An arginine on a β-strand of an OB-fold domain-containing protein from Terriglobia offered an antibody both a long side chain to lie against and a backbone edge to hydrogen-bond with. The binder was an Fv, numbered here sequentially along each chain rather than by an antibody scheme. All structures and changes in binding described here were predicted, and none was measured.

Target: MSDRPPLTAGTIYTETVVHSPPEPLVKEAPYQIAIVELDSGSRVTGRIEGDRVSIGDRVSFSGFRNEVPFFRKSS

Starting Fv: VH: EVQLVESGAEVKKPGSSVKVSCKASGGTLIGYAITWVRQAPGQGLEWVGGFIHLIGTANYAQKFQGRVTITADESTSTAYMELTSLTSEDTAVYYCARDRPLVLHALAPWGQGTLVTVSS VL: DIQLTQSPSSLSASVGDRVTITCQASQDIRKYLNWYQQKPGKAPNLLIYDASKLHTGVPSRFRGSGSGTDFTFTISSLQPEDIATYYCQQAHDLPLTFGQGTRLEIK

This is the structural model for those sequences.
Amino acid sequence: MSDRPPLTAGTIYTETVVHSPPEPLVKEAPYQIAIVELDSGSRVTGRIEGDRVSIGDRVSFSGFRNEVPFFRKSS
Amino acid sequence: EVQLVESGAEVKKPGSSVKVSCKASGGTLIGYAITWVRQAPGQGLEWVGGFIHLIGTANYAQKFQGRVTITADESTSTAYMELTSLTSEDTAVYYCARDRPLVLHALAPWGQGTLVTVSS
Amino acid sequence: DIQLTQSPSSLSASVGDRVTITCQASQDIRKYLNWYQQKPGKAPNLLIYDASKLHTGVPSRFRGSGSGTDFTFTISSLQPEDIATYYCQQAHDLPLTFGQGTRLEIK
């Protein structure tokens, strides 16, 4: 419990486009991942869906898919 | 609960190579969340290299660039660290640890460690 | 690379004492500092992450605080099983780096 921060909203800390993914994700590449600094202060690595993001952009958590957290750019 | 089990101790000659395995029980993409830390006898902890979650290539500490290769086999949930051109200064316990996907760069759990002894 | 300096390098304390260990980073790492306990012959165990958050299952006598460059680890009431070497580790940038360790003994 204490090791799983609330996944709500955050700010893009770093981001990159993955062309050489882990094998199970090969057919999904390329995709954007980011280190998201959550408003709670913890950092999570997750996938970006929808519009591409840049460092400093606001994002919201949009769900887990196969235990991977996904985030989307906030309006 | 994730558990990490490493391969057995190794005795190696200078100039040779060693490949240590780290098998995970549980977790998704766990082999691509493994990092490696070593500890020479009586010394502190030193990061060797590891994966960043969701990226299929590893990062290495500069002192190991060119001598270390870290790989994963997701079908067996196993990560590997291979270190080449061994010298006596490479004698250490080599730990694998999970770099946690929901708390970046917090390392838990750890494997039991693999002693690699490099001697003539 | 970010260097971490722990103080003291070793200490002895009595059961029940309050123990304090510090870790100083060579640059601002915000709150991205973790603490580990390593008992002799064993792998390190995560105690505290993100400066002050207690890892699941860790007793509440362990606490961490700080941000920026100055961090503190405290055991509020030392127990016999707390004999170990304690390491700080920065999680801000690669390469991950560790402090030199603090060896804790019971008087």
């Amino acid at each position: 419990m204490s090791d799983r921060p609330p996944l709500t909203a955050g700010t893009i800390y770093t981001e990159t486009v993955v062309h050489s993914p882990p094998e199970p994700l090969v057919k999904e590449a390329p995709y954007q991942i980011a280190i998201v600094e959550l408003d709670s202060g913890s950092r999570v690595t997750g996938r970006i869906e929808g519009d591409r993001v840049s460092i400093g952009d606001r994002v919201s958590f949009s769900g887990f898919r196969n235990e991977v957290p996904f985030f989307r750019k906030s309006s | 609960e994730v558990q990490l089990v490493e391969s057995g101790a190794e005795v190696k000659k200078p100039g040779s190579s060693v490949k240590v395995s780290c098998k995970a029980s549980g977790g998704t993409l766990i082999g691509y969340a493994i990092t490696w830390v070593r500890q020479a006898p009586g010394q502190g902890l030193e990061w060797v290299g590891g994966f960043i979650h969701l990226i299929g290539t590893a990062n290495y500490a500069q002192k190991f660039q060119g001598r270390v290769t870290i790989t994963a086999d997701e079908s067996t949930s196993t990560a590997y660290m291979e270190l080449t051109s061994l010298t006596s200064e490479d004698t250490a316990v080599y730990y694998c640890a999970r770099d946690r996907p929901l708390v970046l760069h917090a390392l838990a759990p750890w494997g039991q460690g693999t002693l690699v002894t490099v001697s003539s | 690379d970010i260097q971490l300096t722990q103080s003291p390098s070793s200490l002895s304390a009595s059961v029940g004492d309050r123990v304090t260990i510090t870790c100083q980073a060579s640059q601002d790492i915000r709150k991205y500092l973790n603490w580990y306990q390593q008992k002799p012959g064993k792998a390190p165990n995560l105690l505290i992450y993100d400066a002050s958050k207690l890892h699941t299952g860790v007793p509440s006598r362990f606490r961490g605080s700080g941000s920026g460059t100055d961090f503190t680890f405290t055991i509020s009431s030392l127990q016999p099983e707390d004999i170990a070497t304690y390491y700080c580790q920065q999680a801000h940038d690669l390469p991950l780096t560790f402090g030199q360790g603090t060896r804790l003994e019971i008087k």

Residues marked heavy or light belong to the antibody, and all others to the target. The arginine, Arg43, initially lay against heavy Leu104 and light Tyr32. Each round mutated the baseline, the best design up to that point.

## Round 1: Both chains

Heavy P101L + light Y32W + light Y49L was predicted to weaken binding. Heavy Leu101 gained a backbone hydrogen bond with Thr45, but heavy Leu104 lost its own with Arg43. Light Trp32 reached Glu37 while giving up the tyrosine's bond to the Gly41 backbone, and light Leu49 loosened from Asp3. No single mutation could be blamed.

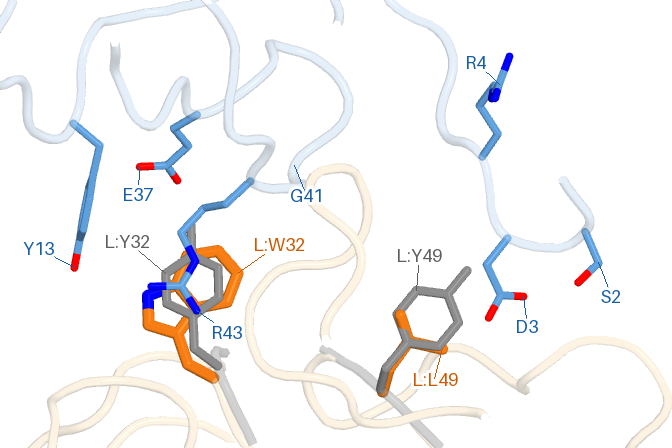
Light Y32W + Y49L near target Asp3, Glu37 and Arg43, with old side chains gray, new ones orange and target residues blue. Only one of the repeated predictions is pictured each time, with dashes for its possible hydrogen bonds; the text goes by what most predictions agree on, which may be fewer bonds.

## Round 2: Heavy CDR-H2 and CDR-H3

With heavy G56S + L102F, predicted affinity fell sharply. Heavy Ser56, like the glycine, only grazed Ser20 to Pro22. Heavy Phe102 kept the leucine's contacts with Arg4, Phe64 and Pro69 but exchanged Val44 for Leu7. The ring may have fitted this largely nonpolar pocket poorly, or the loop may have needed its glycine.

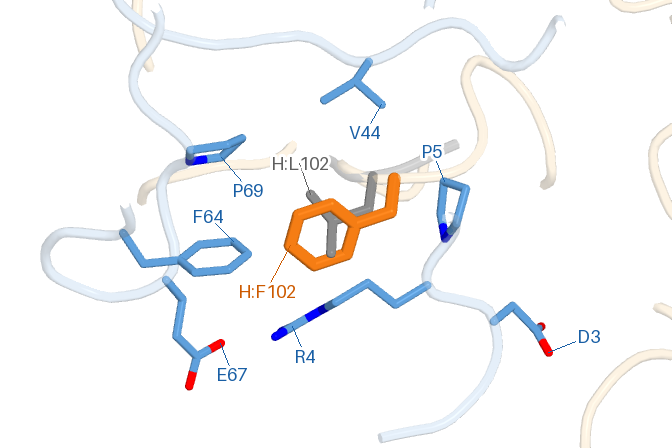
Heavy L102F among target Arg4, Val44, Phe64 and Pro69.

## Round 3: Aromatic rings and a glutamate

Heavy H53Y + light Y32W + light L94E was superior by the score and became the baseline. Heavy His53 had made little contact, whereas the tyrosine rested on Pro22 and Leu25 and hydrogen-bonded to the Glu23 backbone. Light Trp32 spread across Tyr13, Glu37 and Arg43, while light position 94 remained out of contact. The broader aromatic packing plausibly outweighed contacts lost at Asp3.

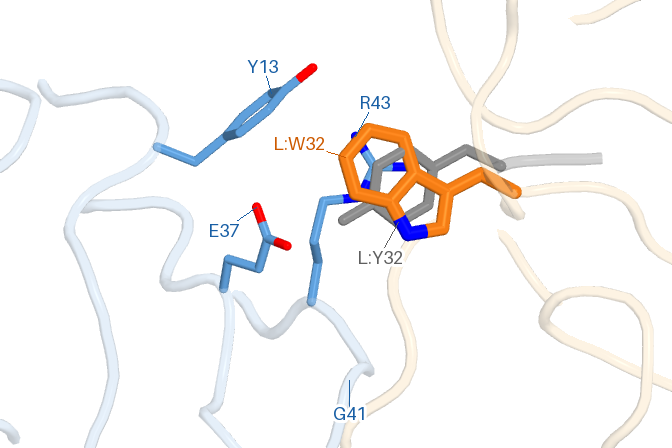
Light Y32W beside target Tyr13, Glu37, Gly41 and Arg43.

## Round 4: Heavy position 100

Heavy R100G was predicted to strengthen binding and was carried forward. This CDR-H3 arginine had originally formed a salt bridge with Asp3 but by now scarcely reached it. Glycine made no steady contact, yet neighboring heavy Pro101 settled on Thr45 with a backbone hydrogen bond. Shedding an underused side chain may have let the loop sit better.

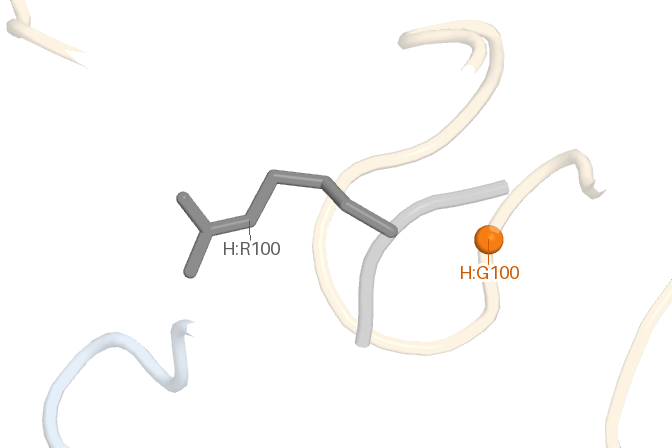
Heavy R100G, with the old binder laid onto the new pose and no target residue near enough to draw.

## Round 5: Light position 30

Light R30G lowered predicted affinity. This CDR-L1 arginine had a partner, Glu37, and glycine abolished their salt bridge with nothing in return. The charge pair was probably doing useful work.

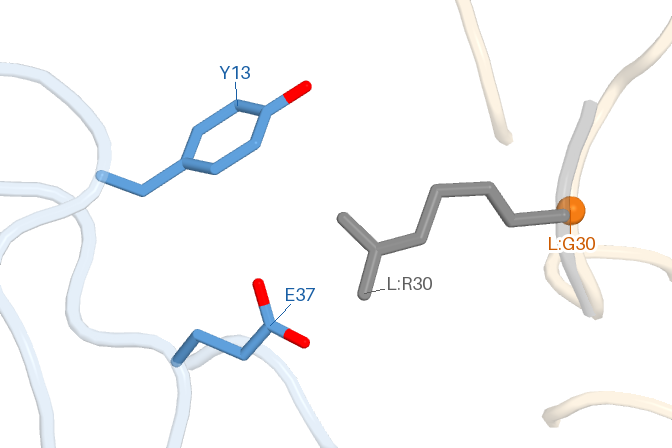
Light R30G near target Tyr13 and Glu37.

## Round 6: Arginine in CDR-H2

Heavy Y53R was inferior by the score. Arginine retained Pro22 but lost the tyrosine's contacts with Glu23 and Leu25, and heavy Ile30 lifted off Pro24 and Leu25. This proline-rich loop appeared to prefer a broad ring to a flexible cation, despite its glutamate.

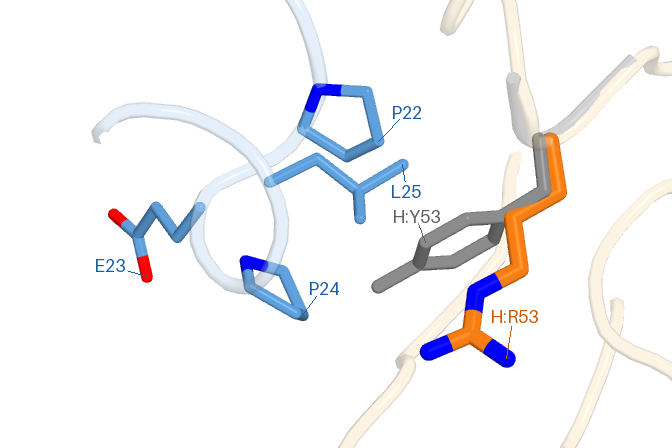
Heavy Y53R against target Pro22, Glu23, Pro24 and Leu25.

## Round 7: Heavy positions 31 and 52

Predicted affinity rose with heavy G31A + I52L, which became the baseline. In CDR-H1, heavy Ala31 lay against Glu67 and Val68, which glycine had only brushed, and heavy Thr28 gained Asn66. Heavy Leu52 came just within reach of Ile33. The added methyl may have filled a small gap, although the mutations were not tested separately.

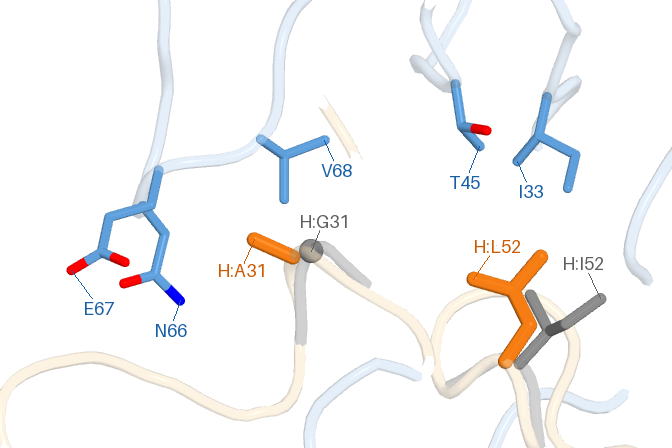
Heavy G31A + I52L near target Ile33, Glu67 and Val68.

## Round 8: A pair of leucines

Heavy P101L + light Y49L left predicted binding about level, so the baseline stood. Heavy Leu101 kept the proline's contacts with Thr45 and Pro69 and added Val68, while light Leu49 met Asp3. However, heavy Ala31 lost Val68 and heavy Leu54 lost Ile33, suggesting that packing had merely been redistributed.

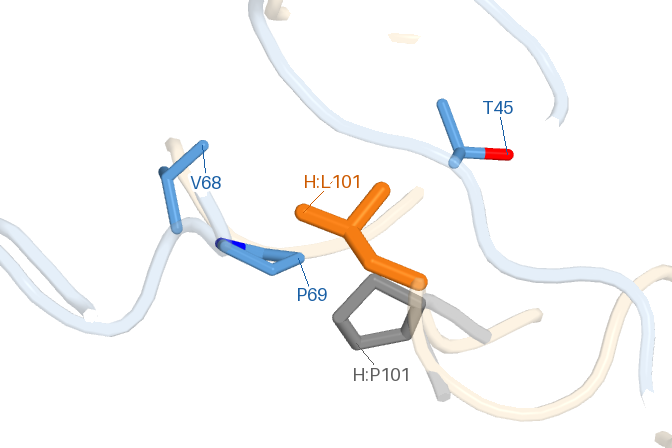
Heavy P101L beside target Thr45, Val68 and Pro69.

## Round 9: Light position 50

Light D50S was predicted to weaken binding. The CDR-L2 aspartate had hydrogen-bonded to Ser42, which the shorter serine hardly reached. Light Trp32 also lost a bond to the Gly41 backbone, so the carboxylate may have steadied a wider polar network.

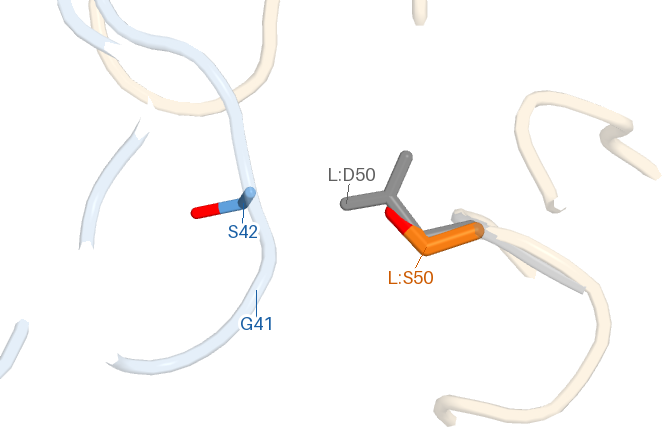
Light D50S opposite target Gly41 and Ser42.

## Round 10: The light framework

Light Y49L alone left predicted affinity essentially unchanged and was not kept. The tyrosine had skimmed Asp3, Pro5 and Ser42, and leucine skimmed only Asp3. Neither side chain seemed to contribute much at this peripheral position.

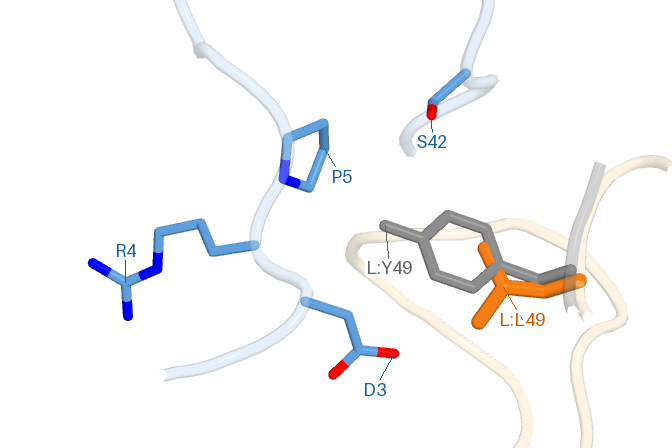
Light Y49L near target Asp3, Pro5 and Ser42.

## Round 11: Serine with the leucines

Heavy G100S + heavy P101L + light Y49L was on a par with the baseline by the score and was not adopted. The leucines repeated their contacts from round 8, and heavy Ser100, like glycine, had no steady partner. A small side chain was apparently tolerated there.

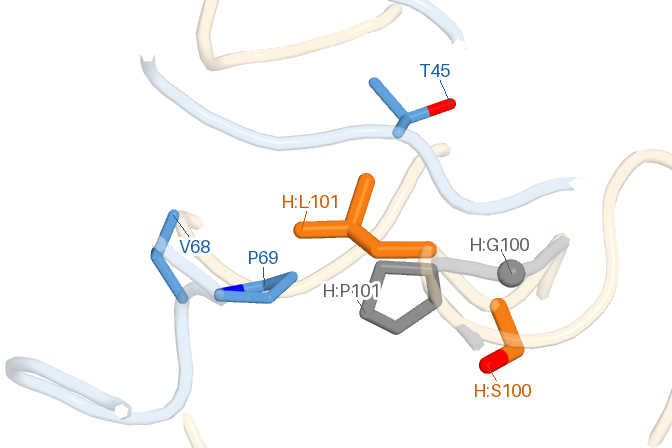
Heavy G100S + P101L near target Thr45, Val68 and Pro69.

## Round 12: Heavy position 101

With heavy P101I, predicted affinity fell. Isoleucine kept the proline's backbone bond with Thr45 and touched Thr45, Val68 and Pro69, just as leucine had. The contacts did not explain the difference, though branching next to the backbone may have strained the loop.

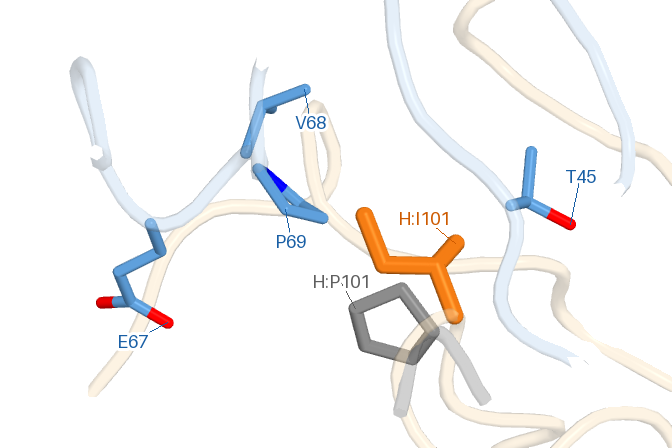
Heavy P101I beside target Thr45, Val68 and Pro69.

## Round 13: Polar side chains for leucines

Heavy L52Q + L104S was inferior by the score. Heavy Gln52 pressed more closely on Ile33, and heavy Ser104 kept the leucine's contacts with Ile35 and Arg43 while adding hydrogen bonds to Arg43 and Thr45. Meanwhile heavy Tyr53 lost Glu23. Polar groups must shed water to bind, and the new bonds may not have repaid that cost beside nonpolar residues.

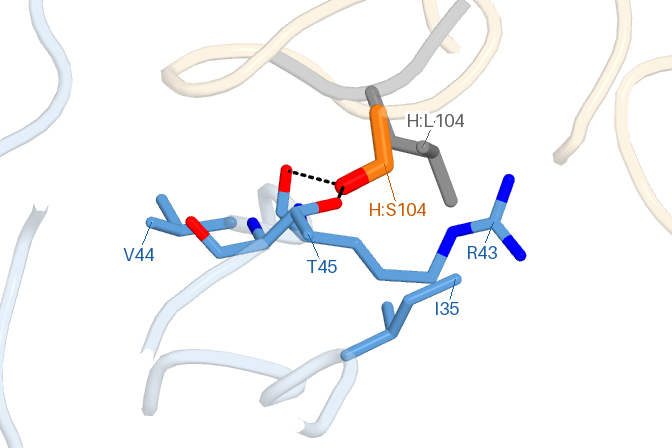
Heavy L104S against target Ile35, Arg43 and Thr45.

## Round 14: CDR-H1 and CDR-L1

Heavy I30A + light R30N + light K31Q was predicted to weaken binding. Heavy Ala30 gave up the isoleucine's hold on Pro24 and Leu25, and light Asn30 lost the Glu37 salt bridge. Light Gln31 bonded to the backbone of Gly41, where lysine had used Ser40. Round 5 suggested that the missing bridge was part of the cost.

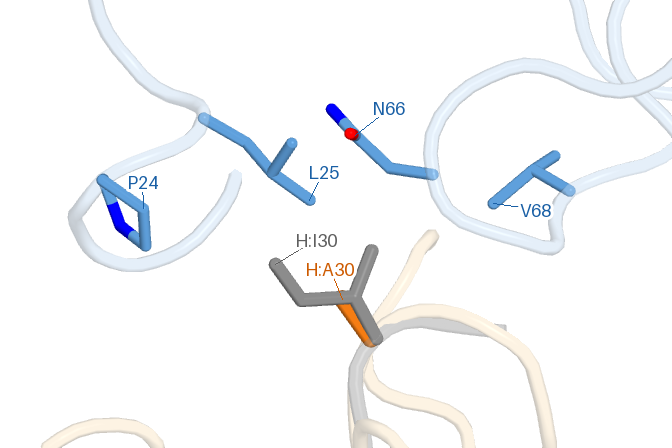
Heavy I30A near target Pro24, Leu25 and Val68.

## Round 15: Serine in CDR-H2

Predicted affinity fell with heavy Y53S. Serine lost the Glu23 hydrogen bond and the packing on Leu25, retaining only a faint touch on Pro22. A hydroxyl seemed of little use without the ring that carried it to the target.

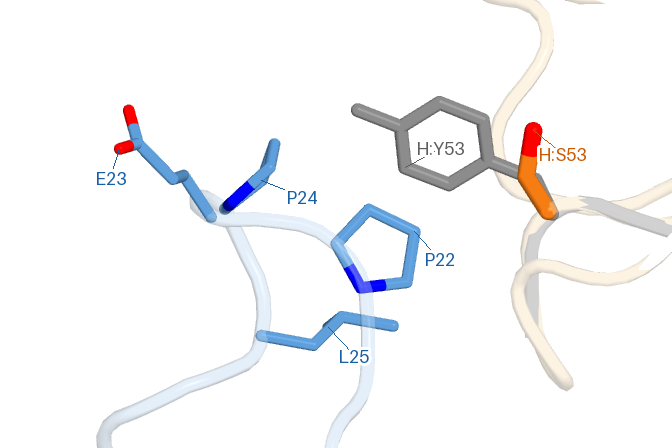
Heavy Y53S facing target Pro22, Glu23 and Leu25.

## Round 16: Heavy positions 54 and 102

Heavy L54H + L102P was far inferior by the score. Heavy His54 kept Ile33 but lost Arg47, Val68 and the leucine's backbone bond to Tyr31. Heavy Pro102 withdrew from Arg4, Leu7 and Phe64. Two hydrophobic anchors were disturbed together, and either could have dominated the loss.

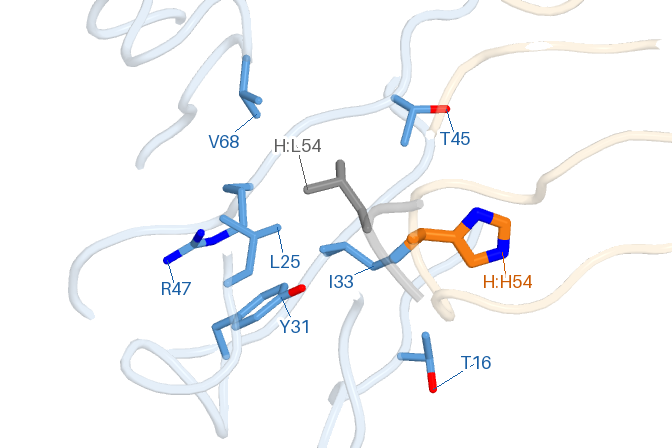
Heavy L54H among target Tyr31, Ile33, Arg47 and Val68.

## Round 17: Across the interface

Heavy A31D + heavy Y53H + light D50G was predicted to weaken binding greatly. Heavy Asp31 lost the alanine's packing and brought a like charge near Glu67. Heavy His53 held only Pro22, and light Gly50 forfeited the Ser42 bond. These losses probably compounded one another.

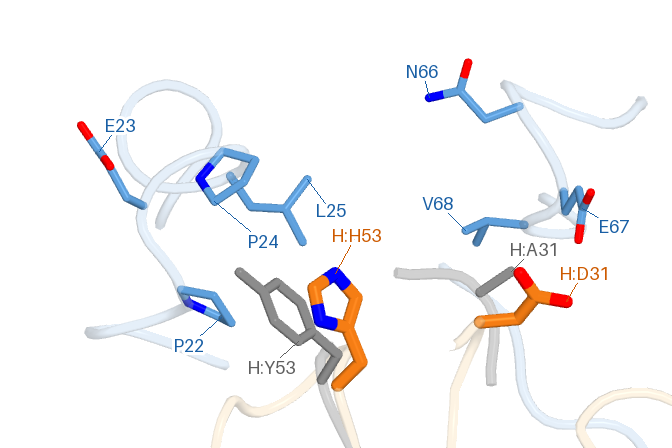
Heavy A31D + Y53H near target Pro22, Leu25, Glu67 and Val68.

## What the target favored

The best design came from round 7 and carried heavy G31A + I52L + H53Y + R100G and light Y32W + L94E. It was far superior to the start by the score, with a confidently modelled interface.

Final Fv: VH: EVQLVESGAEVKKPGSSVKVSCKASGGTLIAYAITWVRQAPGQGLEWVGGFLYLIGTANYAQKFQGRVTITADESTSTAYMELTSLTSEDTAVYYCARDGPLVLHALAPWGQGTLVTVSS VL: DIQLTQSPSSLSASVGDRVTITCQASQDIRKWLNWYQQKPGKAPNLLIYDASKLHTGVPSRFRGSGSGTDFTFTISSLQPEDIATYYCQQAHDEPLTFGQGTRLEIK

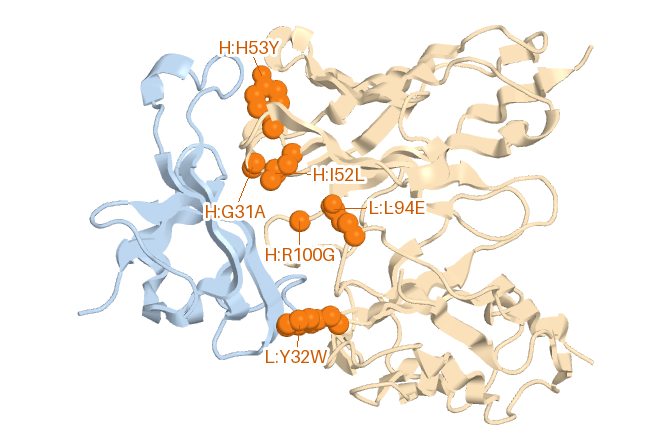
The final complex, with the target pale blue, the binder pale orange and side chains that differ from the start shown as orange spheres.

The predictions favored tyrosine at heavy 53 against the Pro22 to Leu25 loop, arginine at light 30 opposite Glu37, and aspartate at light 50 facing Ser42. They also favored a small residue at heavy 100, and proline or leucine at heavy 101, whose backbone paired with Thr45.

On less direct evidence, from combined mutations, they favored hydrophobic anchors: heavy Ile30 on Pro24 and Leu25, heavy Leu54 on Ile33, heavy Leu102 by Phe64 and heavy Leu104 on Ile35 and Arg43. The same caution applied to heavy Ala31 beside Val68 and light Trp32 across Arg43.

The predictions argued against isoleucine at heavy 101 and against losing the heavy 53 tyrosine or the light chain's polar pairings. More tentatively, they discouraged placing an acid near Glu67, putting a ring at heavy 102, or trading nonpolar packing for extra hydrogen bonds.